The binder covers a patch of strands, loops and helices on a pyridoxamine 5'-phosphate oxidase family protein from a Clostridiales bacterium. It is a 90-residue minibinder that meets this surface with its second helix, fourth helix and short tail.

Target sequence: MSKIMKPDELRRHIKNFLSGNRFGSLGTCMNNMPRSSPVQYFLGQDLEIYILSAGGTKFQYIQHNPNVCLLVNTEYTNYTRIEGVQVFGRAVTSEEEPRLLHEAMEFCPDCHTIESLKDTIKVIKIIPEEIIYLNSRETGDRTKQVLTKEHITRQKTQFDRELVFQ

Starting binder: SIRYTKAEAKVVLERHLEEMARAANASPTNRGIYLVVGRNIEEFRGIFRELSDGEVERILRRVIERYGLSRRNAARVGSILLLAIIITSD

The structures and binding effects described here, however plausible, are computed rather than measured. Each step makes one or more substitutions in the binder, working from the best design so far and being judged against it.

Step 1. Is predicted binding worse or better with T to D at position 29?

Result: Neither; it is about the same. Both side chains at this loop position only graze target H112. Binder R31 gains a hydrogen bond to that histidine without evident benefit, and the starting design stays.

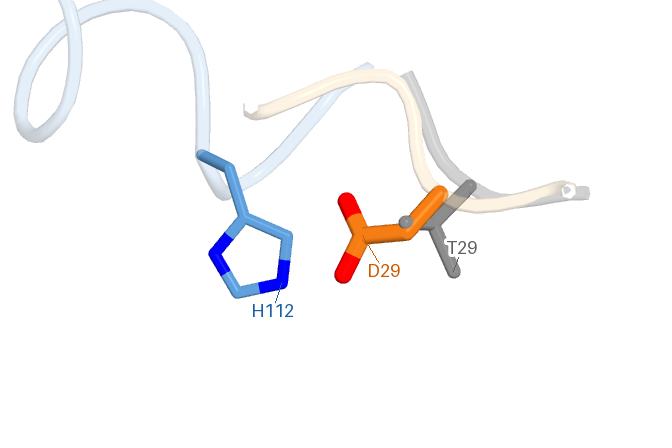
T to D at position 29 near target H112, with the old side chain gray, the new one orange and the target's residues blue. These views use one predicted model apiece and draw its polar contacts as dashes; only those that persist from model to model count as bonds in the text.

Step 2. Does combining Y to M at position 34, L to F at position 83 and D to P at position 90 affect binding?

Result: It seems to: predicted binding improves, and all three are kept. On the second helix, M34 gives up tyrosine's hydrogen bonds to target D110 and T113 and lies against T113, S116 and L117. On the fourth helix, F83 rests on target L117, which leucine only brushed. In the tail, P90 trades aspartate's contacts with target G56 and T57 for backbone hydrogen bonds with T57 and K58. Binder N30 loses its bond to target D110, and binder I87 leaves target L52. Better nonpolar cover of L117 may outweigh the losses, but no single substitution can take the credit.

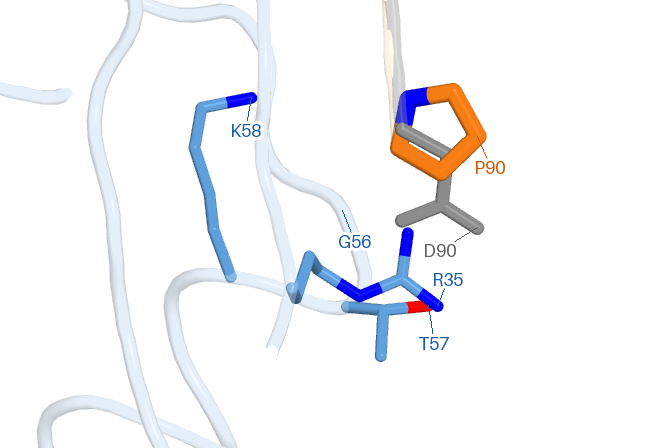
D to P at position 90, with target R35, G56, T57 and K58.

Step 3. You need a binder at least as good as the best design so far. Does G to A at position 38 clear that bar?

Result: Yes, it is predicted to roughly match it. The added methyl group on the second helix settles against target S116 and L117, while binder R31 loses a salt bridge to target E115. These effects may cancel, and G38 stays.

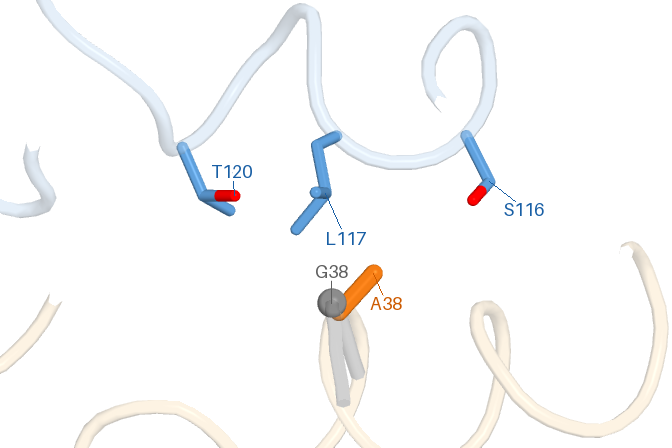
G to A at position 38, with target S116, L117 and T120.

Step 4. Would ordering T to D at position 29, this time on the updated design, give you a better binder?

Result: Yes, a better one by prediction, and D29 is kept. Neither residue touches the target steadily. Binder R31 gains contact with target T113 and loses its salt bridge to E115, which does not clearly explain the gain. The same substitution can fare differently as the surrounding sequence changes.

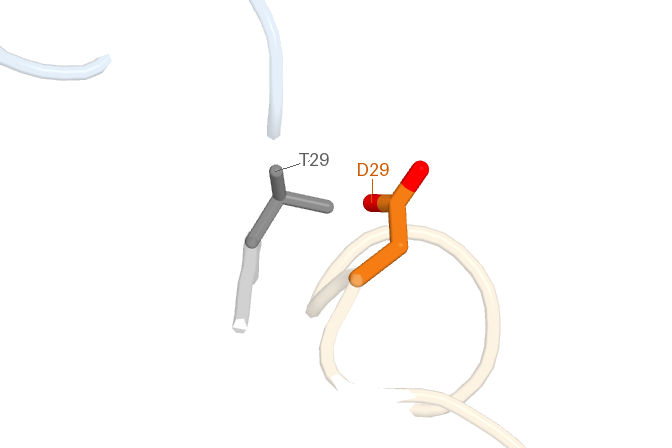
T to D at position 29, with no target residue near enough to show.

Step 5. Is T to A at position 88 tolerated without loss of affinity?

Result: No, predicted affinity drops, so T88 stays. Either residue only skims target A54, but the neighboring binder I87 loses a backbone hydrogen bond to target S53. Threonine may help position the end of the fourth helix.

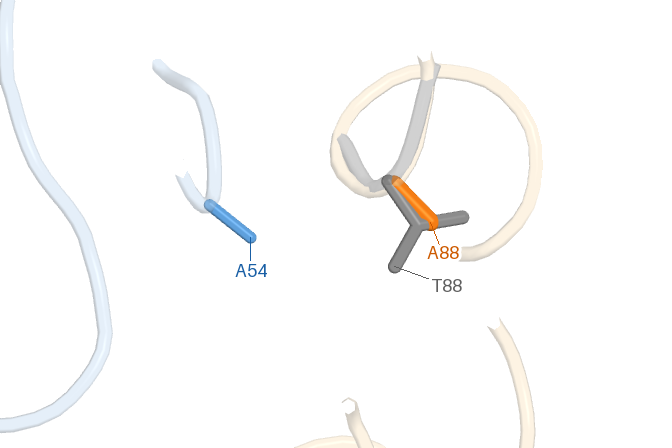
T to A at position 88, with target A54.

Step 6. Is binding worse or better with R to L at position 31, I to P at position 86 and S to N at position 89?

Result: Far worse in the prediction, and none is kept. Beforehand, binder R31 lies against target H112 and T113, binder I86 against target V39 and Q40, and binder S89 against target P38, with a backbone hydrogen bond to K58. The variant cannot be placed reliably, so its contacts are unknown. Proline lacks the amide hydrogen that a helix uses, making P86 a plausible but unproven culprit.

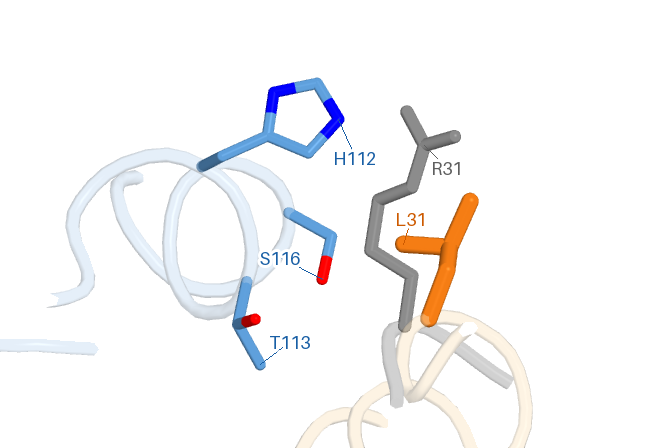
R to L at position 31, with the variant laid onto the earlier design's pose beside target H112, T113 and S116.

Step 7. Does V to T at position 56, together with L to Y at position 82, affect binding?

Result: It appears to: modelled binding improves, and both carry forward. Position 56, on the third helix, has no lasting target contact either way. Position 82, on the fourth, meets target F23 before and after. An aromatic ring may suit that phenylalanine better, though the two substitutions are not tested apart.

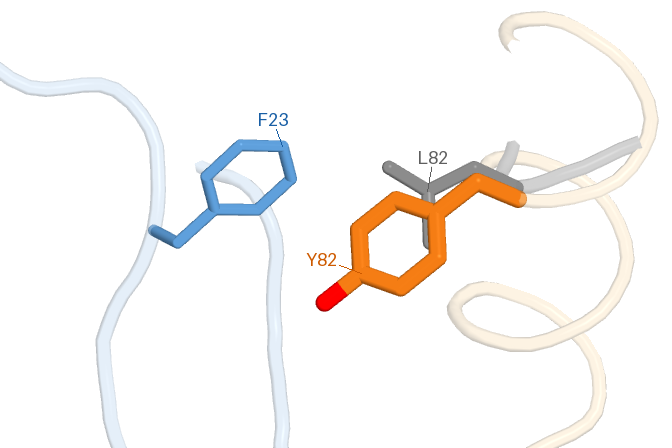
L to Y at position 82, with target F23.

Step 8. Does a variant with R to Y at position 45 and S to Q at position 89 at least match the best design so far?

Result: No, it is predicted to fall far short and is dropped. On the second helix, Y45 keeps arginine's hydrogen bond to the backbone of target A54, leans on that residue and adds a bond to the G55 backbone. In the tail, Q89 retains serine's contacts with target P38 and K58. These contacts do not explain the large loss.

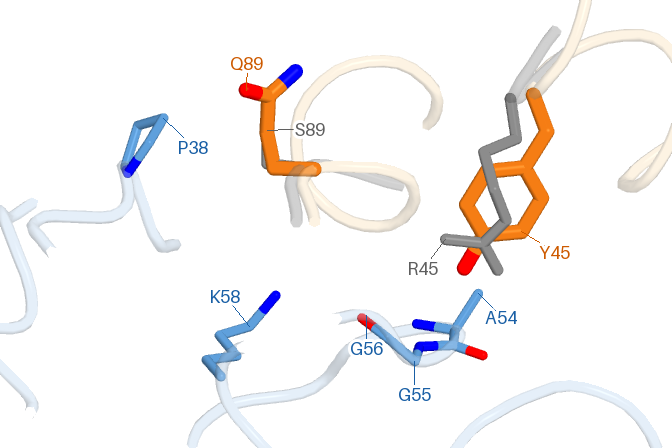
R to Y at position 45 and S to Q at position 89, with target P38, A54, G55, G56 and K58.

Step 9. Would ordering I to N at position 87 give you a better binder?

Result: No, a far worse one is predicted, so I87 stays. From the fourth helix, isoleucine nestles against target S53, A54 and I121 and makes backbone hydrogen bonds with S53 and A54. With asparagine, no dependable binding arrangement emerges. A short polar amide probably cannot replace the nonpolar bulk here.

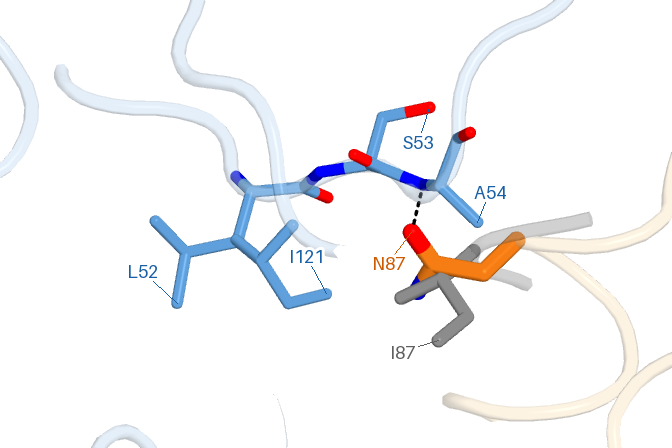
I to N at position 87, with target L52, S53, A54 and I121.

Step 10. Is L to F at position 35 tolerated without loss of affinity?

Result: Yes, with computed affinity about unchanged. Both side chains on the second helix scarcely reach target S116, so the ring seems to have little to grip. Binder M34 gains contact with target I114 as binder F83 loses it, and binder I87 loses its packing against target A54. L35 stays.

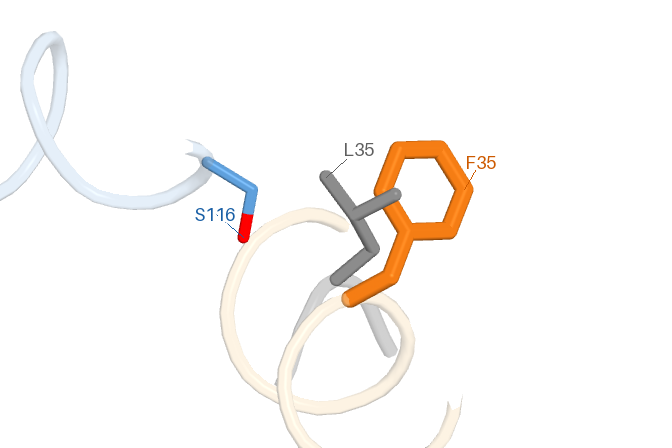
L to F at position 35, with target S116.

Step 11. Is predicted binding worse or better with T to S at position 5, M to Y at position 34 and L to E at position 35?

Result: Worse, and none is kept. Loop position 5 makes no stable target contact. Y34 touches target D110 and T113, whereas methionine touches T113 and L117, and binder E35 presses on target S116. Binder V37 gains target L117, and binder F83 shifts from target I114 to L52 and T113. Losing methionine's fit may matter, but the cause is not isolated.

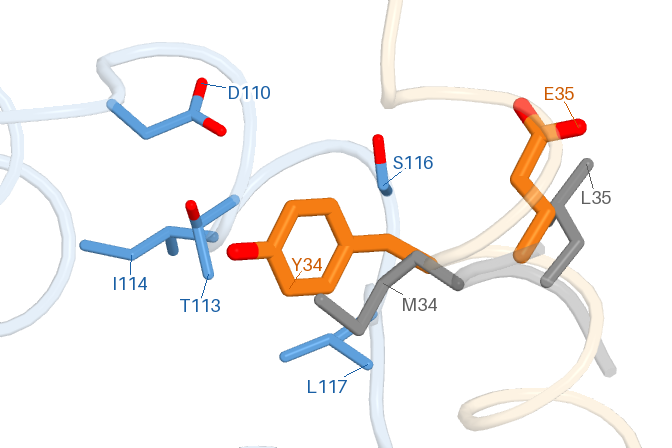
M to Y at position 34 and L to E at position 35, with target D110, T113, I114, S116 and L117.

Step 12. Does I to F at position 86 affect how the binder binds?

Result: It seems to: predicted binding weakens, so I86 stays. The ring keeps isoleucine's contacts with target P38, V39 and Q40 and reaches F23, while binder S89 gains hydrogen bonds to target P38 and K58. However, binder Y82 loses target F23, suggesting that the two binder rings compete for space.

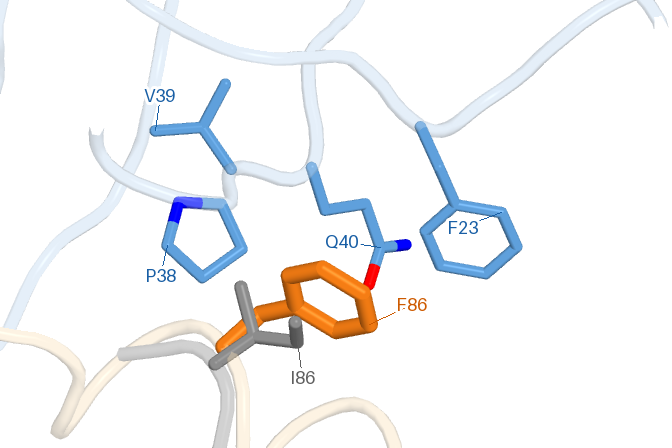
I to F at position 86, with target F23, P38, V39 and Q40.

Step 13. With the best design so far as the bar, does D to T at position 29 plus R to L at position 31 clear it?

Result: No, predicted binding falls short, and both are discarded. Arginine lies along target H112 and T113, whereas the shorter leucine only brushes T113 and S116. Position 29 loses its faint touch on target H112, and binder I87 loses target I121. Either substitution could contribute, especially as one reverses step 4.

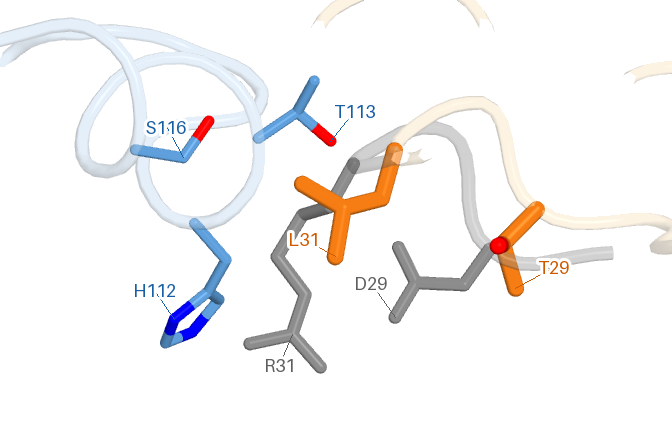
D to T at position 29 and R to L at position 31, with target H112, T113 and S116.

Step 14. Would ordering I to Y at position 87 give you a better binder?

Result: Yes, a better one is predicted, and Y87 is kept. Tyrosine loses the backbone hydrogen bond to target S53 but retains isoleucine's other contacts and extends to L52 and L117. It also hydrogen-bonds to target T120 and the backbones of T120 and I121. Binder V37 and R45 gain packing against target L117 and A54, respectively. The ring probably supplies the bulk that asparagine lacks while carrying a hydroxyl out to polar partners.

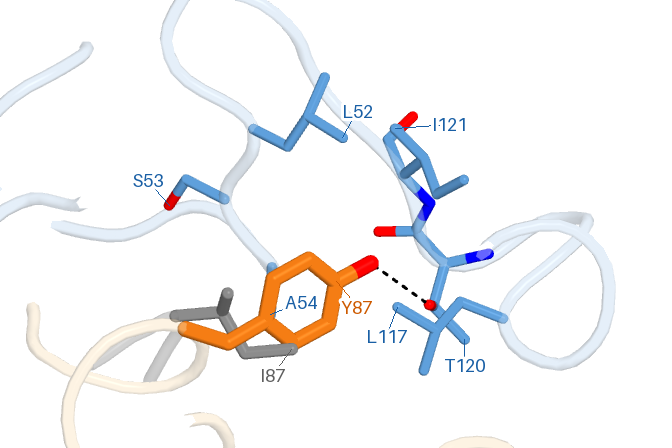
I to Y at position 87, with target L52, S53, A54, L117, T120 and I121.

Step 15. Are S to Q at position 89 and P to A at position 90 tolerated without loss of affinity?

Result: No, predicted affinity falls sharply, and neither is kept. Q89 still meets target P38 but loses the backbone hydrogen bond to K58. A90 loses proline's backbone bonds with target T57 and K58 and only grazes R35, G56 and T57. Binder I86 gains target F23, but binder R45 and F83 lose packing against target A54 and I114. A loosened tail is a likely cause. Q89 also appears in step 8, but is never tested alone.

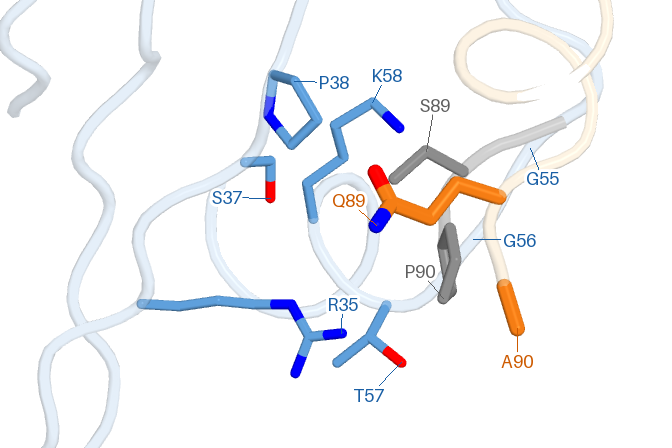
S to Q at position 89 and P to A at position 90, with target residues including R35, P38, G56, T57 and K58.

The best design overall combines steps 2, 4, 7 and 14. It is predicted to bind far better than the start, and its interface is modelled with confidence.

Final binder: SIRYTKAEAKVVLERHLEEMARAANASPDNRGIMLVVGRNIEEFRGIFRELSDGETERILRRVIERYGLSRRNAARVGSILYFAIIYTSP

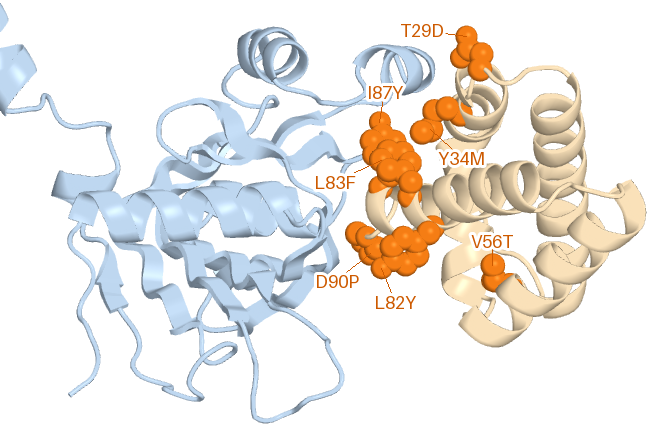
The whole final complex, with the target pale blue, the binder pale orange and side chains that differ from the start as orange spheres.

The predictions favor a binder whose fourth helix carries much of the interface. Position 87 does best with a large ring bearing a polar tip, spanning target L52 to I121. Position 86 prefers isoleucine to phenylalanine beside target P38 and V39. Aromatic Y82 and F83, each adopted alongside other substitutions, cover target F23 and the I114 and L117 patch, respectively.

On the second helix, the favored design places a long R31 against target H112, nonpolar M34 and V37 against target L117, and I41 and R45 against target A54, with D29 in the preceding loop. In the tail, S89 and P90 hold backbone hydrogen bonds to the target's T57 and K58 segment.

The predictions argue against a short polar residue at binder position 87, a ring at 86 and alanine at 88. On the less certain evidence of combined substitutions, they also discourage proline at 86, leucine at 31, tyrosine at 45 and replacing the tail's serine and proline.